The target was a bacterial MarR family protein.

Target sequence: MVCVAVAMRDTTGVRIARVYDAYQASDGYRVLVDRLWPRGVSRAAARIDDWAKNLAPSASLRRWFGHEPARFEAFRRFYIEELLSNPAAEEDRRRVLAHPMVTLLYAASTTKHNHAIVLREFLIRGGATAES

Starting nanobody, numbered sequentially along the chain: QVQLVESGGGLVQAGGSLRLSCAASGSSISIYTGGWYRQAPGKQRELVAAIDPDGVIFYADSVKGRFTISRDNAKNTVYLQMNSLKPGDTAVYYCNLKRDTRRLIYAYWGQGTQVTVSS

Computed backbone of the complex, before any changes:
């Protein structure tokens, strides 16, 4: 048996901010990680460098979650399932991690129970491995 | 080493039912999130249903109300009961077990079982 593990990576800094928060020069590469373009945001004003739609949870999963705190731990597990099984998500992940500093932008008003928290954890750990 | 064997697929007429089984060996399923995925030709693999270690269940909107995921820890098996089947449910169905630790994500997949729904 070979335990294939994804090592935690410290080479890319990954931060989270709401898309409506003020731009900061220290943000580095600014990536929108929502499936839909946020309301009231012009592309020029938001200074978004990339729109990584395939790193967002599916519409079904997002609706099921509904930002309910009691569902957050299950949501985390199901969202990681989606990220690991989607080749387009892997392409987006690789592109995003090519930068030394990344800020993940999201529109949701909740700051404690949202997908960007989960995505940050996923990105700094890398992808899935098989246990044996 | 965890091994997964899917069974229960086949050809069925629209409106019919099938029950998929995913028998695991090498570890207890109780510590894993169990999932069923499907992939139709030319399409991306999609999560259909999942059950986490705490028993919390998720269904994709396309199957909600028609499909039921369950597990039997004594038989070490995850099930997908599929009712009211539609031609659009035609796909290879894959069982998966995943466990996310603080440092590692472990994942195991079955080889898949074909489900074909004729109109």
């Amino acid at each position: 048996m070979v335990c294939v593990a994804v090592a935690m990576r410290d080479t890319t800094g990954v931060r989270i901010a709401r898309v409506y928060d003020a731009y900061q020069a220290s943000d580095g590469y600014r990536v929108l990680v929502d499936r839909l373009w946020p309301r009231g945001v012009s592309r020029a004003a938001a200074r978004i460098d990339d729109w990584a739609k395939n790193l967002a949870p599916s519409a079904s999963l997002r609706r099921w979650f509904g930002h309910e705190p009691a569902r957050f731990e299950a949501f985390r597990r199901f969202y990681i399932e989606e990220l690991l099984s989607n080749p387009a998500a892997e392409e987006d992940r690789r592109r995003v991690l090519a930068h030394p500093m990344v800020t993940l932008l999201y529109a949701a008003s909740t700051t404690k129970h949202n997908h960007a928290i989960v995505l940050r954890e996923f990105l700094i750990r890398g992808g899935a491995t098989a246990e044996s | 080493q965890v091994q997964l064997v899917e069974s229960g697929g086949g050809l069925v007429q629209a409106g019919g039912s099938l029950r998929l089984s995913c028998a695991a060996s090498g570890s207890s399923i109780s510590i894993y999130t169990g999932g069923w995925y499907r992939q139709a030709p030319g399409k991306q693999r999609e999560l259909v249903a999942a059950i986490d270690p705490d028993g919390v269940i998720f269904y994709a909107d396309s199957v909600k109300g028609r499909f039921t995921i369950s597990r039997d820890n004594a038989k070490n098996t995850v099930y997908l009961q599929m009712n009211s089947l539609k031609p659009g449910d035609t796909a290879v169905y894959y069982c998966n077990l995943k466990r996310d630790t603080r440092r590692l994500i472990y994942a195991y997949w079955g080889q898949g079982t074909q489900v074909t729904v004729s109109s």

All structures and binding outcomes here were computed, and none was measured in an experiment.

## Round 1: Asp54Ala and Ile57Asn

The variant with Asp54Ala and Ile57Asn showed a loss in predicted affinity against the starting design and was dropped. In the binder's CDR2, Asp54 had formed a salt bridge with target Arg77, and the backbone of Ile57 had hydrogen-bonded to target Trp64. Alanine cannot pair charges, but the variant could not be placed reliably, and neither replacement could be singled out.

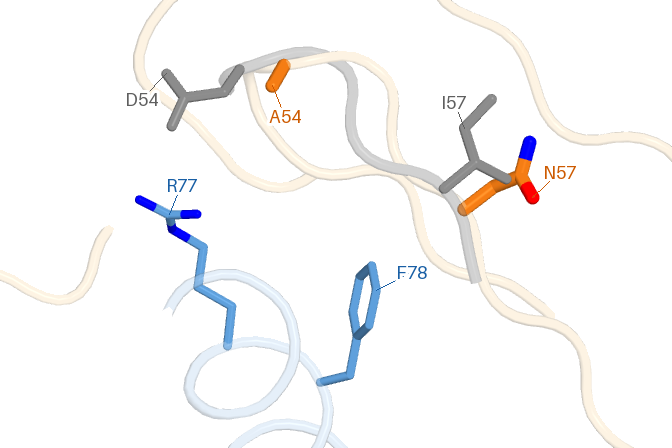
Asp54Ala and Ile57Asn near target Arg77 and Phe78, with old side chains gray, new ones orange and target residues blue. Dashes in these pictures mark polar contacts in a single prediction; the text counts only contacts that most of the models share.

## Round 2: Asp100Asn and Tyr106Asn

Versus the starting design, Asp100Asn with Tyr106Asn was predicted to bind worse. In CDR3, Asp100 had made salt bridges with target Arg76 and Arg125, while Tyr106 only grazed target Thr129. Removing the charge between two arginines was a plausible cause, though the new binding mode was too uncertain to confirm it.

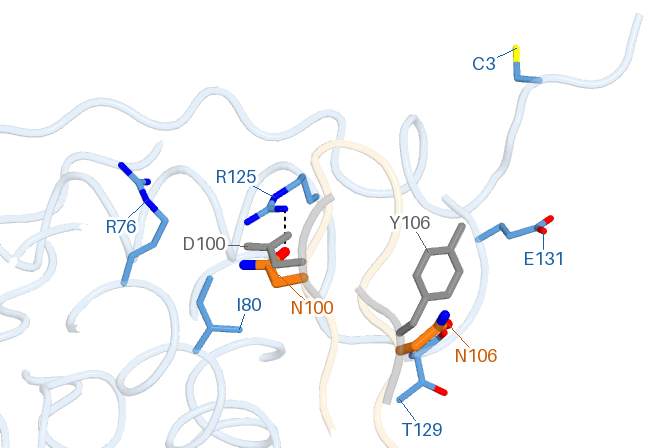
Asp100Asn and Tyr106Asn with target Arg76, Arg125 and Thr129.

## Round 3: Ala50His and Asp100Trp

The predicted affinity of the Ala50His and Asp100Trp variant came out behind that of the starting design. Binder Ala50, in CDR2, had rested against target Phe78, where histidine may have been too large. Tryptophan also removed the charge facing target Arg76 and Arg125. No dependable structure emerged to separate these explanations.

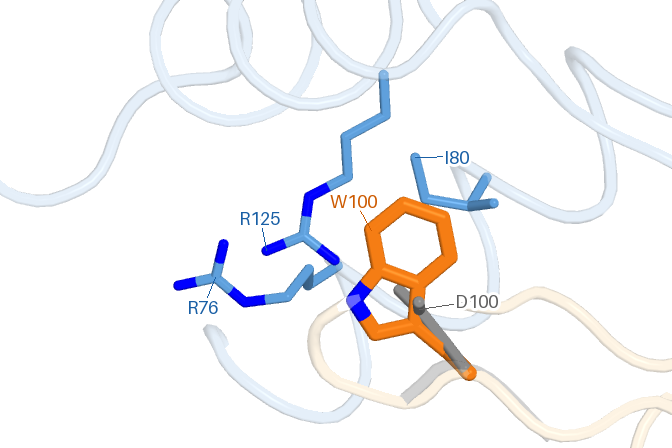
Asp100Trp beside target Arg76, Ile80 and Arg125.

## Round 4: Leu104Gly and Ile105Phe

Given Leu104Gly and Ile105Phe in CDR3, the variant was expected to surpass the starting design, and it became the best design so far. Leu104 had made no lasting contact, and glycine just brushed target Arg125 and Ala128. Phe105 kept isoleucine's packing against target Leu84, Phe122 and Arg125 and added Ile80, although the backbone hydrogen bond to Thr129 disappeared. Binder Lys98 also gained a hydrogen bond to the backbone of target Glu81.

The ring probably filled this largely hydrophobic patch better, and glycine may have let the loop adjust.

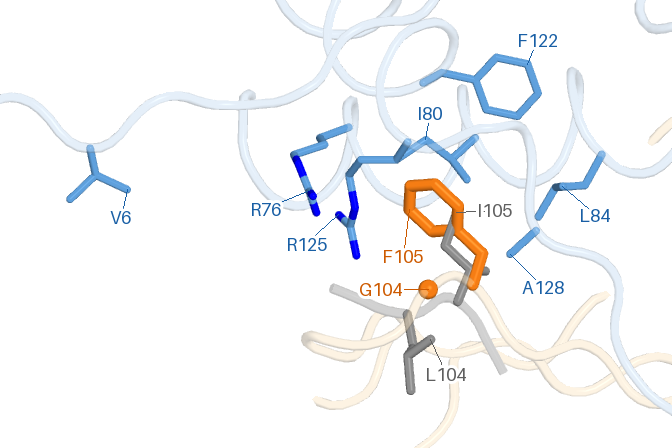
Leu104Gly and Ile105Phe with target Ile80, Leu84, Phe122, Arg125 and Ala128.

## Round 5: Asp52Asn and Thr101Val

With Asp52Asn and Thr101Val, predicted binding deteriorated sharply versus the best design so far. Asp52 in CDR2 had paired with target Arg77 and touched Phe78, while Thr101 in CDR3 had hydrogen-bonded through its backbone to target Arg125. Both replacements roughly preserved shape, so the missing charge or hydroxyl may have mattered, but the model gave no trustworthy arrangement.

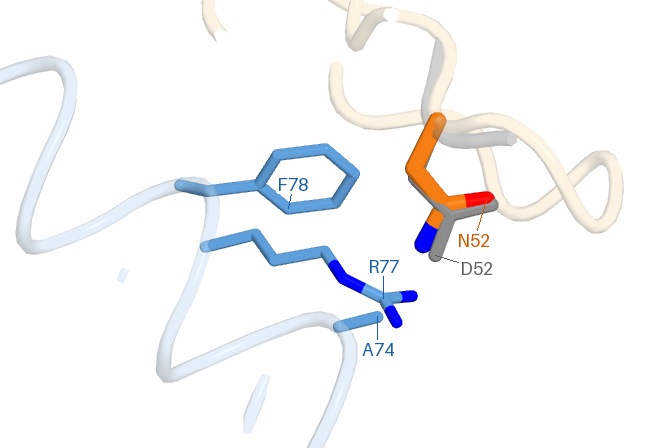
Asp52Asn, laid onto the earlier design's pose, near target Ala74, Arg77 and Phe78.

## Round 6: Tyr108Val

Following Tyr108Val in CDR3, the complex was predicted to be much more stable, and this became the best design so far. Tyr108 had no persistent target contact by this stage, and valine only skimmed target Ser132.

Elsewhere, binder Tyr37 gained packing against target Glu81, and binder Gly104 gained a backbone hydrogen bond to target Arg125. Binder Lys98 picked up target Ile80 but lost its bond to the Glu81 backbone. Valine's own contacts did not explain the gain; the smaller residue perhaps let CDR3 settle differently.

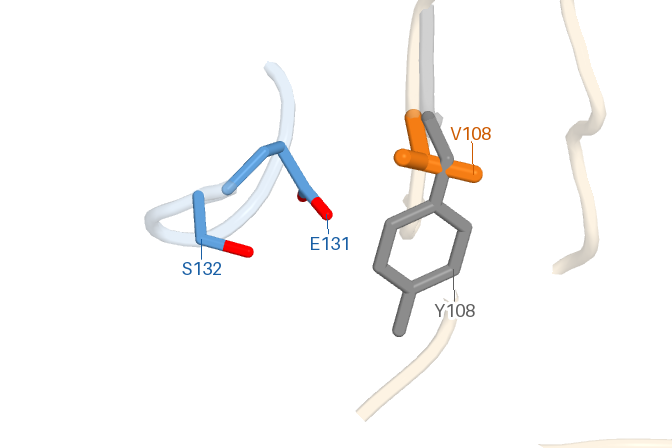
Tyr108Val beside target Glu131 and Ser132.

## Round 7: Ala50Arg and Val56Ile

The variant with Ala50Arg and Val56Ile showed a large loss in predicted affinity against the best design so far. In CDR2, Ala50 had lain against target Phe78, and Val56 against target Trp64 and Ala74. Enlarging both may have crowded this aromatic surface, though the variant's placement was unresolved. As in round 3, a bigger residue at position 50 came with a second change and could not be blamed alone.

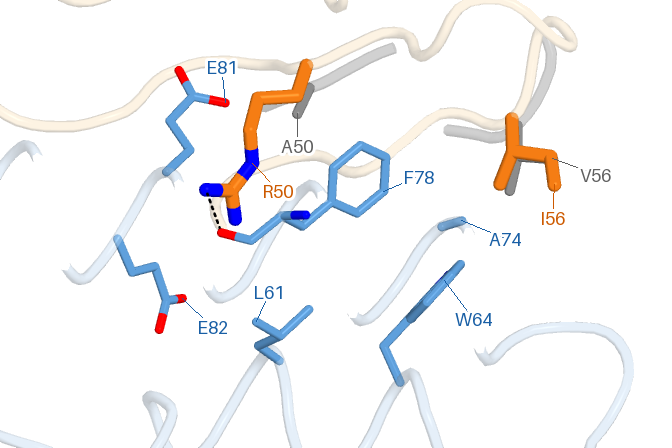
Ala50Arg and Val56Ile with target Trp64, Ala74 and Phe78.

## Round 8: Phe58Met and Thr101His

Versus the best design so far, Phe58Met with Thr101His was predicted to bind far worse. Phe58 in CDR2 had nestled against target Ser60, Leu61, Trp64 and Phe78. Methionine kept these contacts except Trp64, and framework Leu47 lost touch with target Glu82. Binder His101 retained the backbone bond to target Arg125, so the missing ring at position 58 seemed the likelier cause.

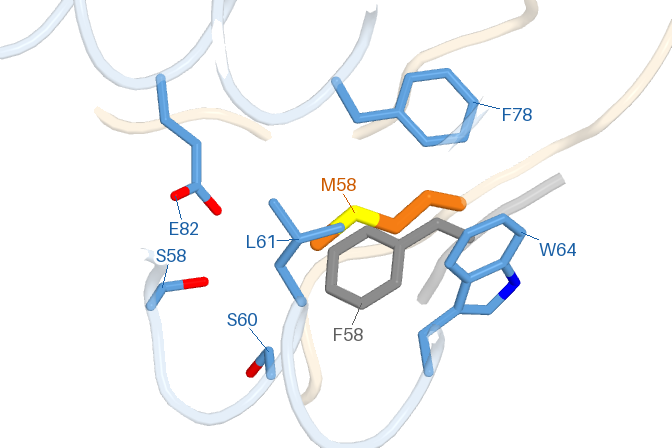
Phe58Met among target Ser60, Leu61, Trp64 and Phe78.

## Round 9: Asp52Trp and Asp54Glu

The predicted affinity of the Asp52Trp and Asp54Glu variant came out far behind that of the best design so far. Both binder aspartates had formed salt bridges with target Arg77. Glutamate kept its charge, whereas tryptophan put a bulky neutral ring where Asp52 had fitted against target Arg77 and Phe78. That made position 52 the stronger suspect, although no reliable complex was obtained.

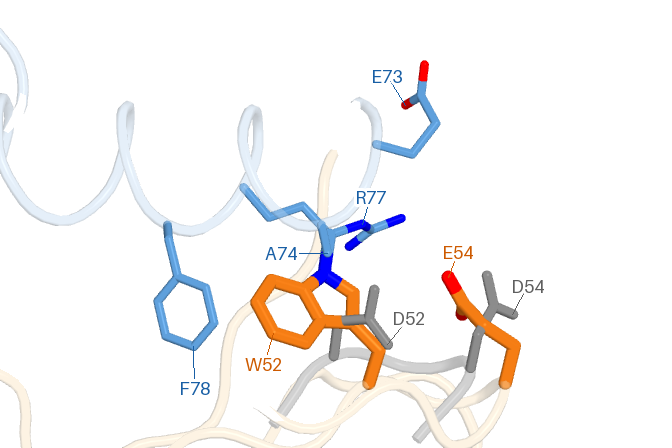
Asp52Trp and Asp54Glu near target Ala74, Arg77 and Phe78.

## Round 10: Lys98Gly and Ala107Ile

Given Lys98Gly and Ala107Ile in CDR3, the variant was expected to surpass the best design so far, and it took over that role. Lys98 had lain along target Ile80, Glu81 and Leu84, whereas glycine made a backbone hydrogen bond to Glu81. Ala107 had hardly reached target Glu131, but isoleucine packed against Leu84 and Ala130. Binder Tyr37 traded its packing and one hydrogen bond with target Glu81 for a bond to the Glu82 backbone.

Isoleucine may have covered hydrophobic surface that lysine vacated, but their contributions were not separated.

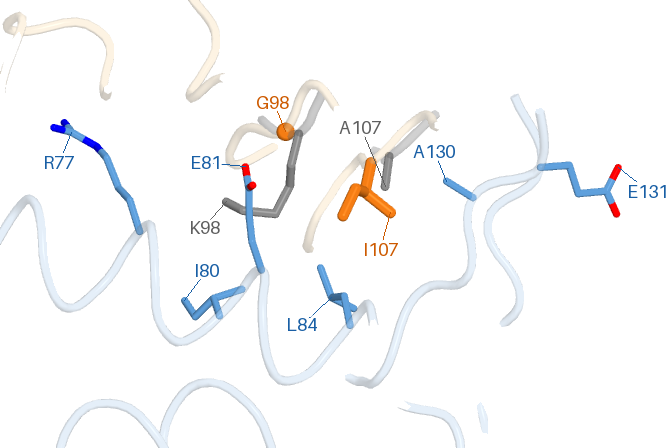
Lys98Gly and Ala107Ile with target Ile80, Glu81, Leu84 and Ala130.

## Round 11: Asp54Thr

With Asp54Thr, predicted binding held about steady, and the best design so far was retained. Threonine lost the salt bridge to target Arg77 and found no consistent contact, while binder Gln1 gained one with target Ser132. The bridge thus appeared dispensable, perhaps because binder Asp52 still paired with that arginine. This also cast doubt on charge loss as the explanation for round 1.

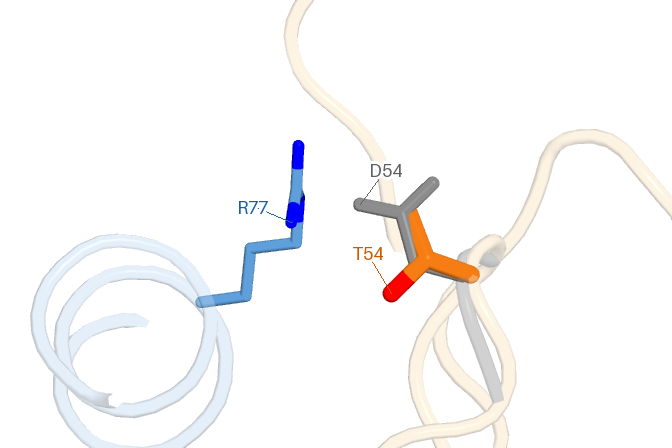
Asp54Thr beside target Arg77.

## Round 12: Phe105Ser

Following Phe105Ser, the complex was predicted to be less stable than with the best design so far. Serine only grazed the patch where the ring had packed against target Ile80, Leu84, Phe122 and Arg125. Binder Asp100 gained contact with target Ile80 and moved away from the like-charged Glu121, but lost its salt bridge to Arg76. As a lone replacement, this supported the value of a large hydrophobic side chain at position 105.

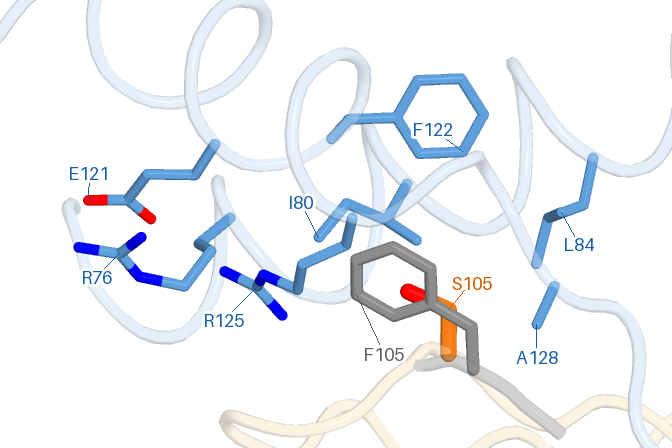
Phe105Ser with target Ile80, Leu84, Phe122 and Arg125.

## Round 13: Phe58Pro and Val108Leu

The variant with Phe58Pro and Val108Leu showed a large loss in predicted affinity against the best design so far. Proline still touched target Trp64 and Phe78 but missed Ser60 and Leu61. Binder Ile57 lost its backbone bond to target Trp64, and binder Leu47 and Pro53 lost their packing, suggesting that proline had distorted the CDR2 region. Leu108 lacked even valine's faint contact with target Glu131 and may have contributed.

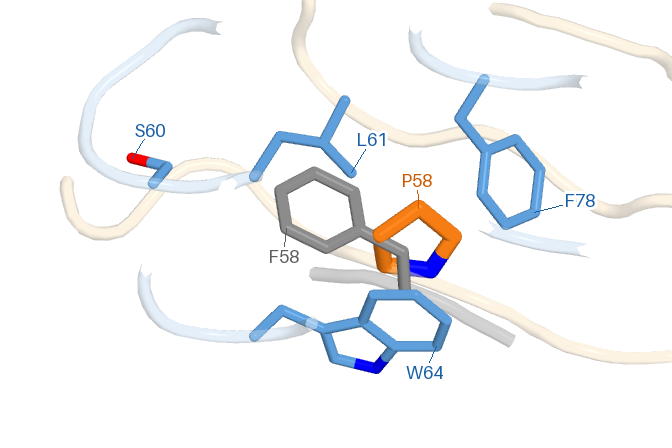
Phe58Pro among target Ser60, Leu61, Trp64 and Phe78.

## Round 14: Gly98His

Versus the best design so far, Gly98His was predicted to bind about equally well and was not kept. In place of glycine's backbone bond to target Glu81, histidine bonded to the Arg77 backbone and packed against Arg77, Ile80, Glu81 and Leu84. Binder Tyr37 also gained contacts with target Glu81 and Ser85. The extra contacts brought no clear benefit, so position 98 apparently had room for a side chain without needing one.

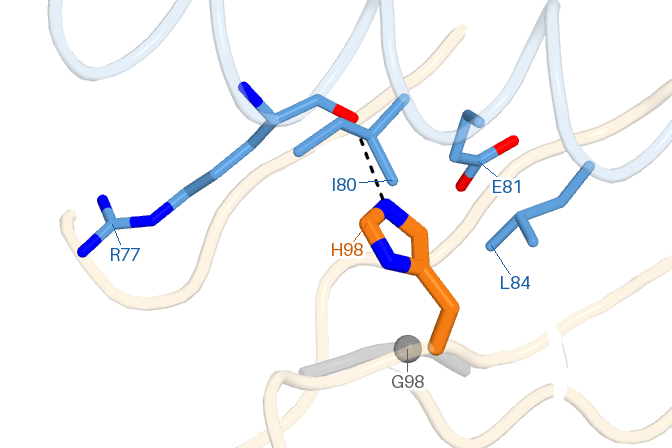
Gly98His with target Arg77, Ile80, Glu81 and Leu84.

## Round 15: Gly98Arg and Val108Phe

The predicted affinity of the Gly98Arg and Val108Phe variant came out far behind that of the best design so far. Arginine formed a salt bridge with target Glu81, bonded to the Arg77 backbone and packed against Arg77, Ile80 and Glu81. Binder Phe108 made no stable contact, and binder Tyr37 switched a hydrogen bond from target Glu82 to Glu81.

These contacts did not explain the drop. Round 6 suggested that a ring at position 108 was unfavorable, though placing arginine near target Arg77 could also have carried a cost.

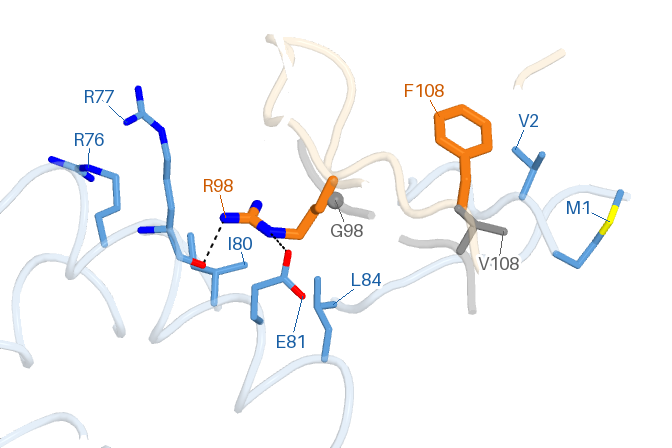
Gly98Arg and Val108Phe with target Arg77, Ile80, Glu81 and Leu84.

## Round 16: Phe58Tyr and Phe105Ile

Given Phe58Tyr and Phe105Ile, the variant was expected to fall far short of the best design so far. Binder Tyr58 kept the ring's packing and added a hydrogen bond to the backbone of target Leu61. Binder Ile105 held target Ile80 and Leu84 and gained Ala128 and a backbone bond to Thr129, but lost Phe122 and Arg125. That loss fitted round 12, although a penalty for burying tyrosine's hydroxyl could not be excluded.

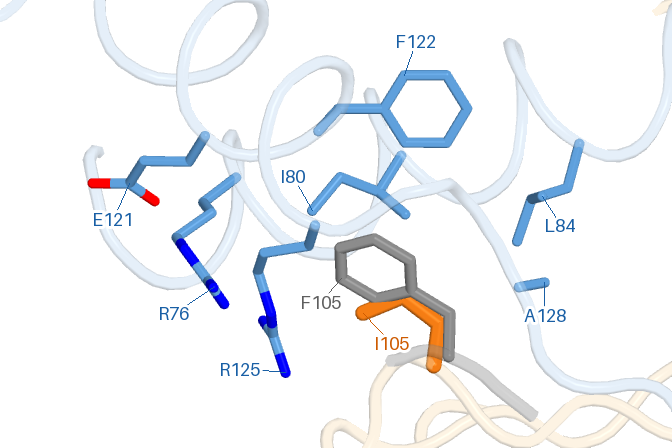
Phe105Ile with target Ile80, Leu84, Phe122, Arg125 and Ala128.

## What the predictions favored

The best design overall came from round 10 and carried Lys98Gly, Leu104Gly, Ile105Phe, Ala107Ile and Tyr108Val, all in CDR3. It was predicted to bind far better than the start, with a confidently modelled interface.

Final sequence: QVQLVESGGGLVQAGGSLRLSCAASGSSISIYTGGWYRQAPGKQRELVAAIDPDGVIFYADSVKGRFTISRDNAKNTVYLQMNSLKPGDTAVYYCNLGRDTRRGFYIVWGQGTQVTVSS

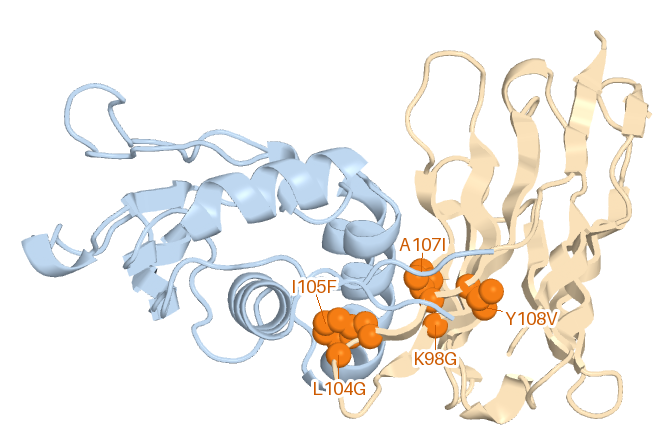
The final complex, with the target pale blue, the binder pale orange and side chains that differ from the start as orange spheres.

The predictions favored two phenylalanine anchors on the target's helices: binder Phe58 against target Leu61, Trp64 and Phe78, and binder Phe105 against target Ile80, Leu84, Phe122 and Arg125. Binder Ile107 extended the second patch, and small residues at binder positions 50 and 56 appeared to suit the first.

They also favored keeping binder Asp52 opposite target Arg77 and binder Asp100 between target Arg76 and Arg125, although that evidence came only from paired replacements. Binder position 54 tolerated threonine, position 98 accepted glycine or histidine, and position 108 did best with valine despite hardly touching the target.

The changes to avoid, on these predictions, were shrinking either anchor, neutralizing Asp52 or Asp100, and adding bulk at binder positions 50, 52 or 108. An extra hydrogen bond or salt bridge was not, by itself, a sign of better predicted binding.